# Antibody swaps against an Lrp/AsnC family regulator

The target is an Lrp/AsnC family transcriptional regulator from Halobacteria.

Target sequence: MVTAYVMIKANTANVKQLSDAIHGVDAVESCHIVAGDVDLIAKLTADNPDGILEVVGEELRGLEGVEETQTYLTMSEPAAT

Starting antibody Fv, numbered sequentially along each chain: VH: QVQLVQSGAEVKKPGSSVKVSCKASGGPRKIKAVSWVRQAPGQGLEWMGWIIPFKDTTNYAQKFQGRVIITADESSNTAYMELNSLKSEDTAVYYCAKLRFVPGYGGPGSIRYYIEIWGQGTMVTVSS VL: DIVLTQTPLSLPVSLGDQASISCRSSQSLLHSNGNTYLHWYLQKPGQSPKLLIYKASNRASGVPDRFSGSGSGTDFTLKISRVEAEDLGVYFCSQTLQTSPYTFGAGTKLELK

Folding the sequences together gives this model.
Amino acid sequence: MVTAYVMIKANTANVKQLSDAIHGVDAVESCHIVAGDVDLIAKLTADNPDGILEVVGEELRGLEGVEETQTYLTMSEPAAT
Amino acid sequence: QVQLVQSGAEVKKPGSSVKVSCKASGGPRKIKAVSWVRQAPGQGLEWMGWIIPFKDTTNYAQKFQGRVIITADESSNTAYMELNSLKSEDTAVYYCAKLRFVPGYGGPGSIRYYIEIWGQGTMVTVSS
Amino acid sequence: DIVLTQTPLSLPVSLGDQASISCRSSQSLLHSNGNTYLHWYLQKPGQSPKLLIYKASNRASGVPDRFSGSGSGTDFTLKISRVEAEDLGVYFCSQTLQTSPYTFGAGTKLELK
Repeated sequence: MVTAYVMIKANTANVKQLSDAIHGVDAVESCHIVAGDVDLIAKLTADNPDGILEVVGEELRGLEGVEETQTYLTMSEPAAT
Repeated sequence: QVQLVQSGAEVKKPGSSVKVSCKASGGPRKIKAVSWVRQAPGQGLEWMGWIIPFKDTTNYAQKFQGRVIITADESSNTAYMELNSLKSEDTAVYYCAKLRFVPGYGGPGSIRYYIEIWGQGTMVTVSS
Repeated sequence: DIVLTQTPLSLPVSLGDQASISCRSSQSLLHSNGNTYLHWYLQKPGQSPKLLIYKASNRASGVPDRFSGSGSGTDFTLKISRVEAEDLGVYFCSQTLQTSPYTFGAGTKLELK
């Protein structure tokens, strides 16, 4: 299992609706509307890195309102809570 | 690899209620959407409703509106279906089902699902 | 509600036969997003339904390639190129074009002659 964070730039005024659509994708563990250079950050999980690329290319970038994405694969496991 | 495990069979009297549980297991991911479908003996499939837990949103078939309550507990990755005012016609196998997001073009309002994985079913018998 | 009409309701076959099952929708299942929301399930005796085909023509993971789905708009077909014993059971079409209600065809029982 691999984890990635995807920075998402939106070209829609209805960012809340887009956030809900992104959160509905199976591989998306969380999605947050953010302030800054991008509009949303999504946390993804998949079995392998190719699975992350497939989700980004086919499921995220296919949503209307997603202008650009940038994917950061994690290199270390997050601390347990 | 996700599996949906439902609670056991129940025998109920007319006028009572039943609550069926559906727990997702076999992976770390939370279920995004769950549907409930029933099948009377020797009959076809009848959709009852769905829930999207992270949006706290439900939708019920008109036939069951007012009698069915679908809920979820995200912390336990478990969905529930409660059917009230039971009648003999409610005797059926009740299935929970994991809904899968359909990838494709379109804005957020164009998002649709399909049933990907079914639970094993829970027989509910309503008799005096 | 979208009505799905399956034909035939019973389809007797010999093993190795080609089988063809029809599902007709009371209205188009093509969404403006380009997707067609027609799906096929197999329910073997004593089991819950299992997904075979989603979005009219896409095989689910683990489904043998002898199964194929085709059609568009209102008319859909599920084909089995060579029927095996494990394929026997009841086939349902289903639509999820509407957010509510989802509907199912009445089923087609694939059984030995």

All structures and binding effects here are computed, and only experiments could confirm them.

## 1. Heavy position 100

Would changing heavy arginine 100 to proline disrupt binding? Yes, predicted binding is severely disrupted, so the starting design remains the parent. Arg100, in CDR-H3, forms salt bridges with the target's Asp26 and Glu59, linking a loop to a helix. Proline has no charge and restricts the backbone, either of which could matter. The candidate cannot be placed reliably on the target.

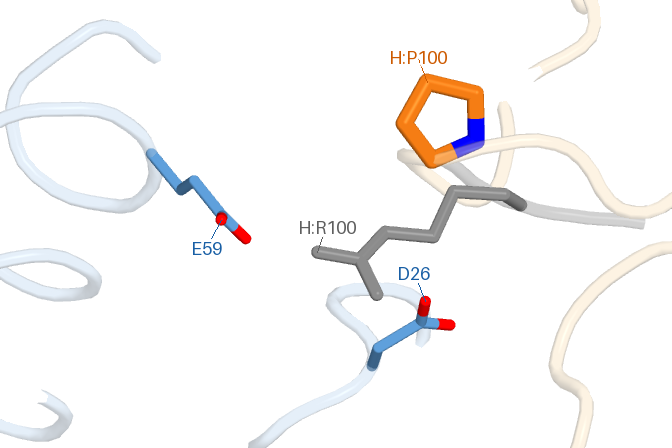
Heavy arginine 100 to proline near target Asp26 and Glu59, with the old side chain gray, the new one orange and target residues blue. These views use one predicted model apiece and draw its polar contacts as dashes; a bond that most other predictions lack is treated as absent in the text.

## 2. Heavy position 107

Does heavy glycine 107 to serine enhance affinity, reduce it or leave it alone? It enhances predicted affinity, and this candidate becomes the parent. Both residues hydrogen-bond to target Glu64 through their backbone, so the contacts do not explain the gain. Serine is less flexible than glycine and may steady this stretch of CDR-H3.

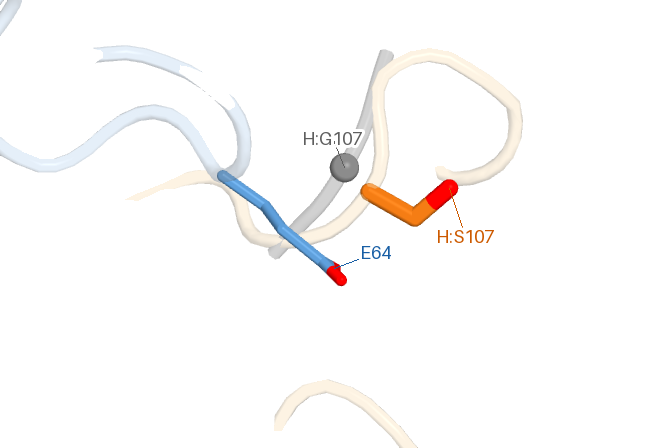
Heavy glycine 107 to serine, beside target Glu64.

## 3. Heavy position 105

Would you expect heavy tyrosine 105 to lysine to loosen the antibody's hold? No, the modelled hold is about the same, and the parent stays. Either side chain only grazes target Gly62, which suggests that the ring contributes little. In CDR-H1, heavy Arg29 gains a hydrogen bond to target Thr45, with no evident benefit.

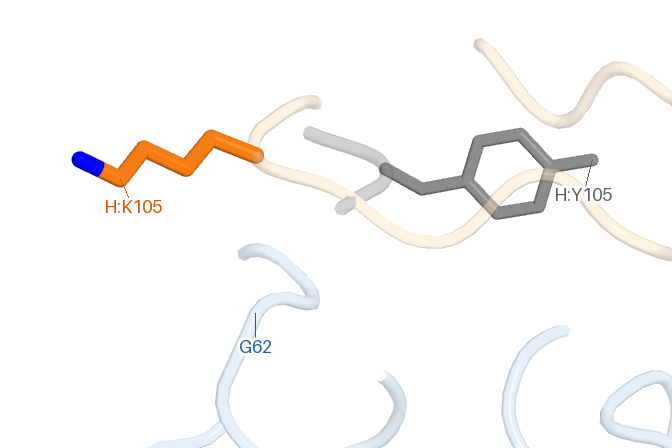
Heavy tyrosine 105 to lysine near target Gly62, with the old antibody laid onto the new pose.

## 4. Heavy positions 98, 101, 105 and 109

Would heavy lysine 98 to arginine, phenylalanine 101 to tryptophan, tyrosine 105 to leucine and glycine 109 to asparagine together disrupt binding? Yes, binding is predicted to weaken, and none is kept.

Locally, these CDR-H3 swaps look reasonable. Arg98 preserves the salt bridge to target Asp26. Trp101 still covers the target's Gly24 and Val25, trading Ala21 for Leu63. Leu105 settles against target Gly62, and Asn109 hydrogen-bonds to target Gln17. However, the unchanged heavy Arg100 loses both salt bridges. That probably outweighs the new contacts, though no single swap can be blamed.

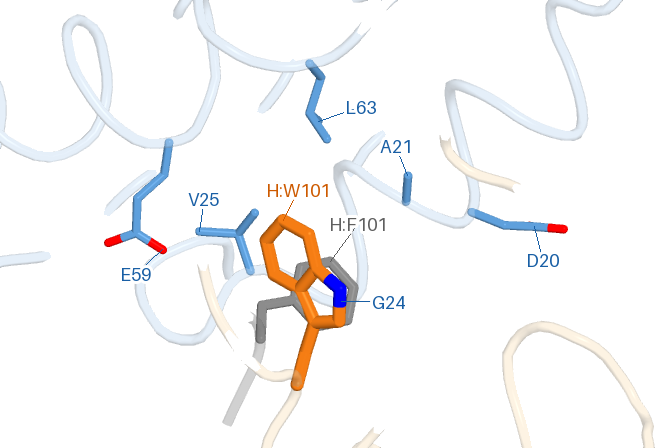
Heavy phenylalanine 101 to tryptophan, among target Asp20, Ala21, Gly24, Val25, Glu59 and Leu63.

## 5. Heavy positions 29, 32, 55 and 100

How does affinity respond to heavy arginine 29 to histidine, lysine 32 to tyrosine, lysine 55 to glycine and arginine 100 to lysine? Predicted affinity falls sharply, and the parent stays.

In the parent, Arg29 hydrogen-bonds to the backbone of target Thr45, and Lys32 to that of target His23 and Val28. Lys55 only brushes target Asp20, while Arg100 holds its salt bridges. The candidate has no dependable bound structure, so the cause is uncertain. Removing several positive charges near an acidic surface could contribute, as could lysine's shorter reach at 100.

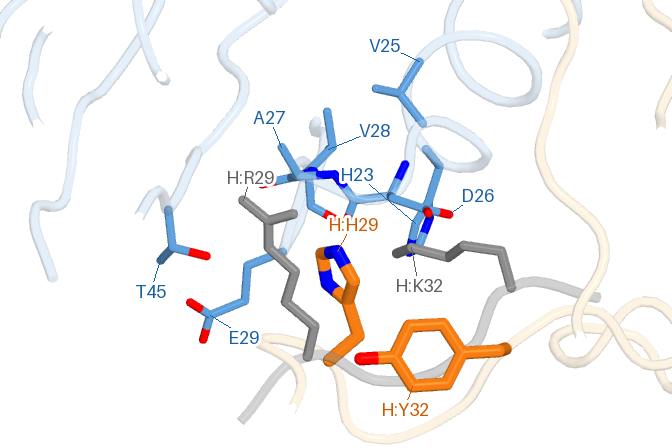
Heavy lysine 32 to tyrosine and arginine 29 to histidine, laid onto the parent's pose near target His23, Asp26, Val28 and Thr45.

## 6. Heavy position 28

Would heavy proline 28 to serine loosen the hold? No, the computed hold hardly changes, and proline is retained. Its ring in CDR-H1 rests on target Met1, which serine scarcely reaches, so this contact seems dispensable. Meanwhile, heavy Gly106 gains a backbone hydrogen bond with target Gly62, and heavy Ser107 loses its bond to target Glu64.

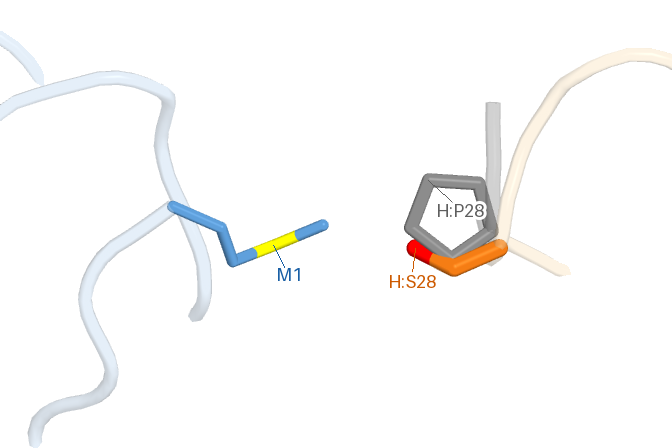
Heavy proline 28 to serine, beside target Met1.

## 7. Heavy position 106

Would heavy glycine 106 to arginine disrupt binding? Yes, modelled binding weakens, so glycine stays. Gly106 makes a backbone-to-backbone hydrogen bond with target Glu64. Arginine might seem a natural partner for glutamate, but it forms no salt bridge and loses the backbone bond. Heavy Lys32 and Pro108 also lose their packing on target Gly24 and Gln17, respectively. The long side chain may shift how the loop sits.

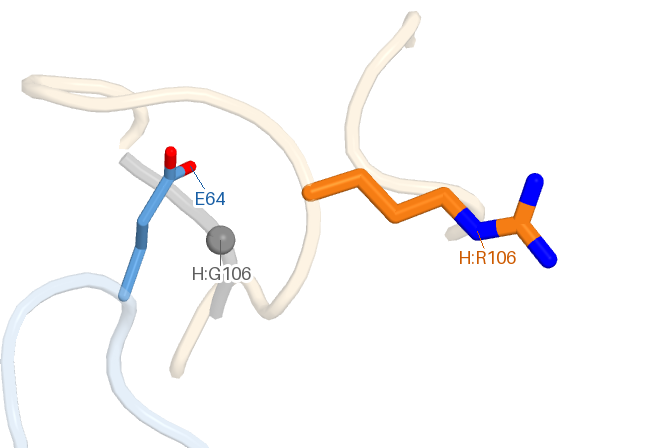
Heavy glycine 106 to arginine, beside target Glu64.

## 8. Heavy positions 54, 104, 105 and 111

Is the combination of heavy phenylalanine 54 to tyrosine, glycine 104 to asparagine, tyrosine 105 to lysine and isoleucine 111 to leucine affinity-enhancing, affinity-reducing or neutral? It is predicted to be affinity-enhancing, and all four swaps enter the parent.

In CDR-H2, Tyr54 keeps a ring against the target's His23 and Gly24 and adds hydrogen bonds to the backbone of Asp20 and Gly24. In CDR-H3, Asn104 takes over from Gly106 in bonding backbone to backbone with target Glu64. Lys105 bonds to the backbone of target Arg61 and lies against Gly62, while Leu111 covers target Ala21 as isoleucine did. The added hydrogen bonds may explain the gain, but the credit cannot be divided, and Lys105 alone was neutral.

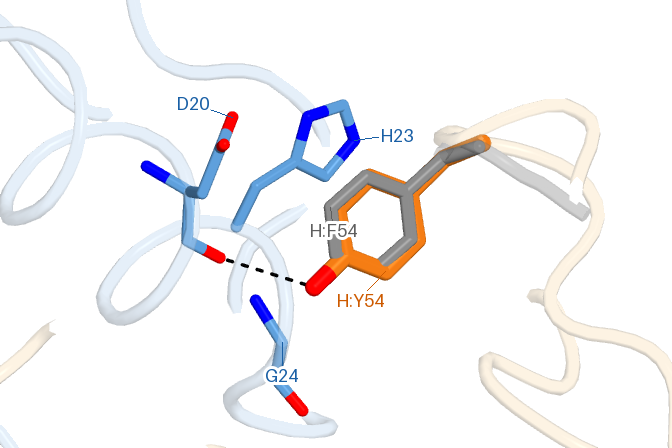
Heavy phenylalanine 54 to tyrosine, with target Asp20, His23 and Gly24.

## 9. Heavy positions 54, 101, 104 and 106

Would you expect heavy tyrosine 54 to arginine, phenylalanine 101 to glutamine, asparagine 104 to leucine and glycine 106 to valine to loosen the hold? Yes, the predicted hold loosens, and the set is dropped.

Arg54 exchanges tyrosine's hydrogen bonds for a salt bridge to target Asp20 and a bond to target His23. Gln101 bonds to the backbone of target Ala21 but gives up packing on Ala21, Val25 and Leu63. The backbone bond to target Glu64 passes from position 104 to Val106, and heavy Lys105 loses its contacts with target Arg61 and Gly62. The new polar contacts may not repay the lost packing, though the swaps are not tested separately.

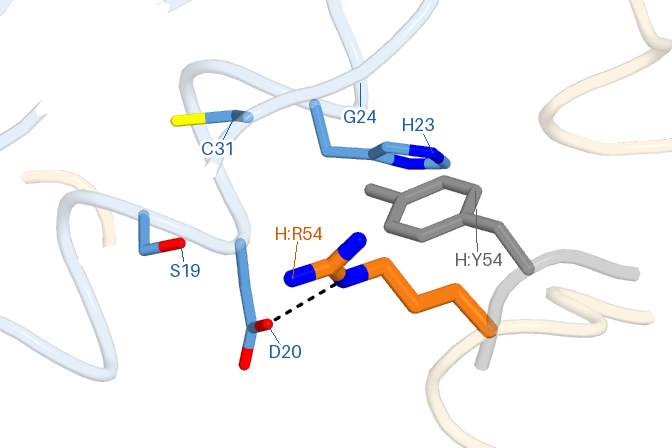
Heavy tyrosine 54 to arginine, near target Asp20, His23 and Gly24.

## 10. Heavy position 29

Would heavy arginine 29 to glutamine disrupt binding? No, predicted binding looks undisturbed, and the parent stays. Glutamine keeps the hydrogen bond to the backbone of Thr45, on a target strand, and lies against the target's Asp26 and Ala27. A positive charge appears unnecessary here.

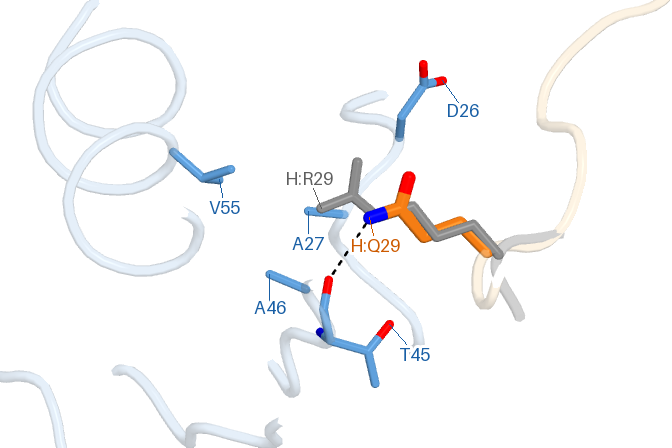
Heavy arginine 29 to glutamine, near target Asp26, Ala27 and Thr45.

## 11. Heavy position 104

What does heavy asparagine 104 to threonine do to affinity? It is neutral in the prediction, so asparagine remains. Both residues make the same backbone-to-backbone hydrogen bond with target Glu64. That bond needs no side-chain atoms, which probably explains why either small polar residue serves.

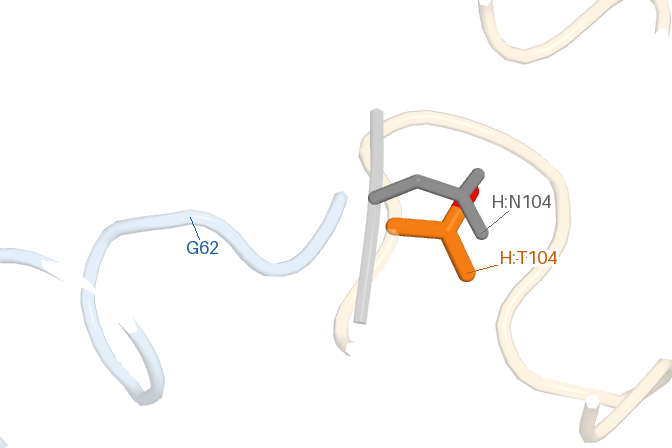
Heavy asparagine 104 to threonine, near target Gly62.

## 12. Heavy position 101

Would heavy phenylalanine 101 to valine loosen the hold? Yes, the modelled hold loosens, and phenylalanine stays. Its ring spans a nonpolar target patch made of Ala21, Gly24, Val25 and Leu63. Valine reaches only Gly24, and heavy Pro103 also loses contact with target Leu63. Being hydrophobic seems insufficient without the size to cover the patch.

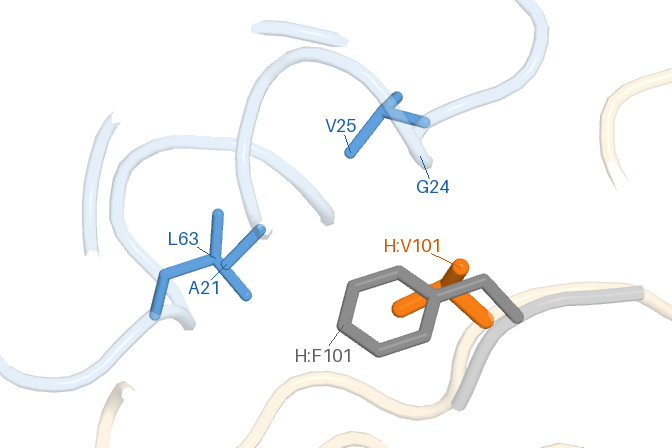
Heavy phenylalanine 101 to valine, with target Ala21, Gly24, Val25 and Leu63.

## 13. Heavy position 107

Would heavy serine 107 to aspartate disrupt binding? No, it enhances predicted binding, and the candidate becomes the parent. Serine's backbone bond to target Glu64 disappears, aspartate makes no lasting target contact, and heavy Pro108 comes away from target Gln17. The contacts do not explain the improvement. As with serine before it, an effect on loop shape is possible.

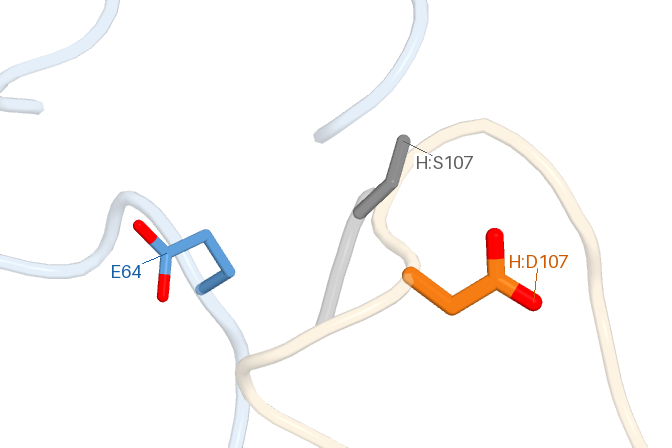
Heavy serine 107 to aspartate, beside target Glu64.

## 14. Heavy positions 29, 57, 100 and 105

Do heavy arginine 29 to serine, threonine 57 to serine, arginine 100 to serine and lysine 105 to tyrosine together raise affinity, lower it or leave it alone? They lower predicted affinity greatly, and none is kept.

Ser29 bonds to the backbone of target Asp26 instead of Thr45, and Tyr105 to that of target Gly62 instead of Arg61. Position 57 has no stable target contact before or after. Ser100 makes neither of arginine's salt bridges, while heavy Pro103 and Asn104 lose their contacts with target Glu59 and Glu64, respectively. Losing Arg100 is the leading suspect, given the earlier candidates, but this set does not isolate it.

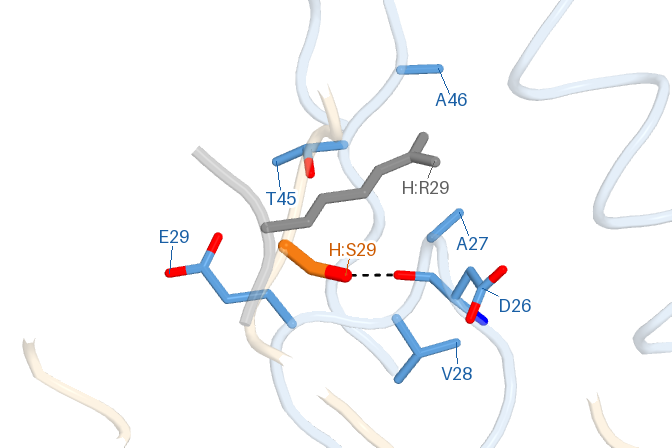
Heavy arginine 29 to serine, near target Asp26, Ala27 and Thr45.

## 15. Heavy position 29

Would you expect heavy arginine 29 to lysine to loosen the hold? No, the computed hold is essentially unchanged, and arginine stays. Lysine only skims the target's Asp26, Ala27 and Thr45, giving up arginine's packing and hydrogen bond. Together with the glutamine result, this suggests that position 29 carries little of the interface.

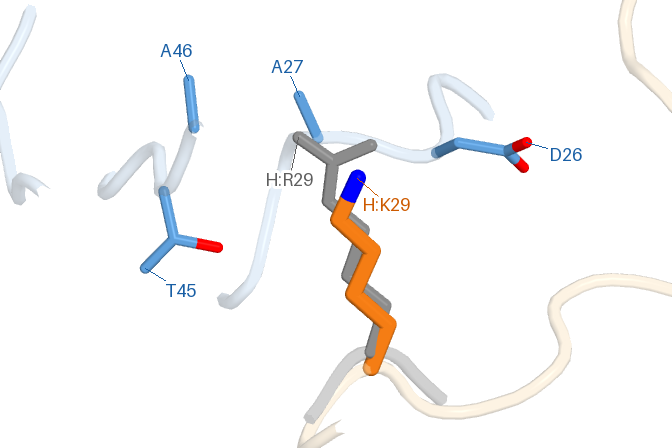
Heavy arginine 29 to lysine, near target Asp26, Ala27 and Thr45.

## 16. Heavy positions 29, 32, 54 and 101

Would heavy arginine 29 to lysine, lysine 32 to arginine, tyrosine 54 to phenylalanine and phenylalanine 101 to tyrosine together disrupt binding? Yes, predicted binding suffers badly, and the parent stays.

Each swap is conservative, yet no trustworthy complex emerges. Lys29 was tolerated alone, which points toward the others or their combination. Arginine may not fit where Lys32 bonds to the backbone of target His23 and Val28. Phe54 lacks tyrosine's hydrogen-bonding hydroxyl, and Tyr101 brings a hydroxyl to a nonpolar patch. Without a reliable structure, these remain possibilities.

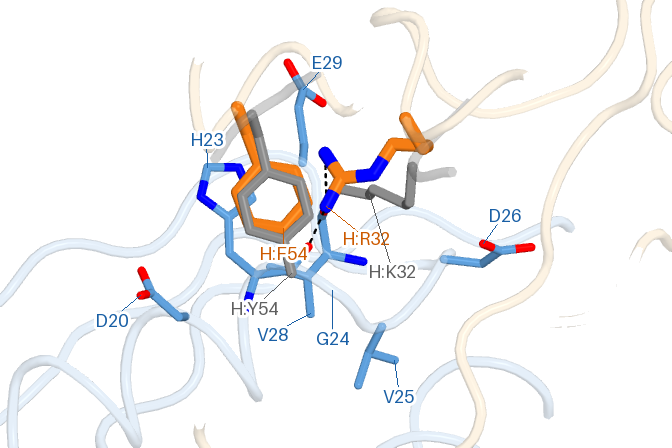
Heavy lysine 32 to arginine and tyrosine 54 to phenylalanine, near target Asp20, His23, Gly24, Asp26 and Val28.

## 17. Heavy position 109

Is heavy glycine 109 to proline affinity-enhancing, affinity-reducing or neutral? It enhances predicted affinity and is carried forward. Glycine only brushes target Gln17, whereas proline rests on target Ala21 and Leu63, the patch that heavy Phe101 also covers. Heavy Pro108 moves from target Glu64 to Asn14 and Gln17, and heavy Asp107 now lies against Glu64. Proline probably helps by adding nonpolar contact and may also stiffen CDR-H3.

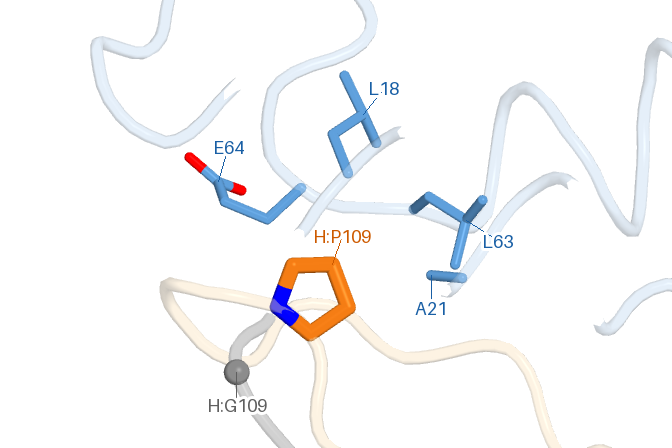
Heavy glycine 109 to proline near target Leu18, Ala21, Leu63 and Glu64, with the old antibody laid onto the new pose.

## What does this target want from a binder?

Candidate 17 is the best design overall, with a confidently modelled interface and much better predicted binding than the start. It carries heavy Tyr54, Asn104, Lys105, Asp107, Pro109 and Leu111.

Final sequence: VH: QVQLVQSGAEVKKPGSSVKVSCKASGGPRKIKAVSWVRQAPGQGLEWMGWIIPYKDTTNYAQKFQGRVIITADESSNTAYMELNSLKSEDTAVYYCAKLRFVPNKGDPPSLRYYIEIWGQGTMVTVSS VL: DIVLTQTPLSLPVSLGDQASISCRSSQSLLHSNGNTYLHWYLQKPGQSPKLLIYKASNRASGVPDRFSGSGSGTDFTLKISRVEAEDLGVYFCSQTLQTSPYTFGAGTKLELK

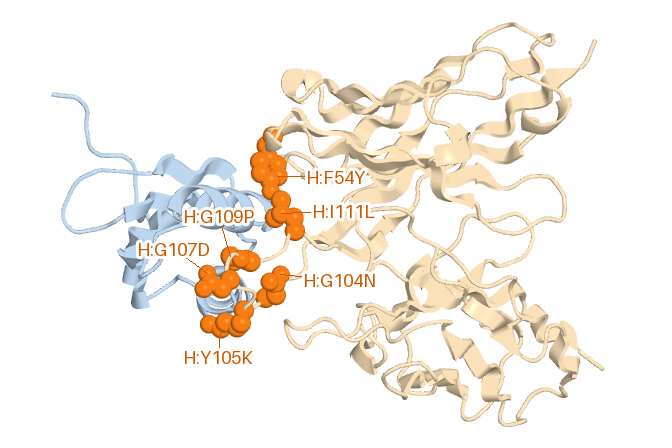
The whole final complex, with the target pale blue, the antibody pale orange and side chains that differ from the start as orange spheres.

The heavy chain carries the modelled interface. The predictions favor arginine at heavy 100, bridging the target's Asp26 and Glu59, alongside heavy Lys98, which also pairs with Asp26. They favor covering the target's Ala21, Gly24, Val25 and Leu63 with a phenylalanine at heavy 101, supported by proline at 109 and an aliphatic residue at 111.

The favored design also hydrogen-bonds to the target's backbone through heavy Lys32, Tyr54, Asn104 and Lys105, although none is shown to be essential on its own. At heavy 107, serine is favored over glycine and aspartate over serine, for reasons the contacts leave open. Heavy 28, 29, 104 and 105 tolerate the single swaps tried.

The predictions argue against losing Arg100's salt bridges, shrinking Phe101 or putting arginine at heavy 106. They also caution against combining swaps around the main contacts, even conservative ones, and against accepting a new hydrogen bond or salt bridge without checking what the neighboring residues lose.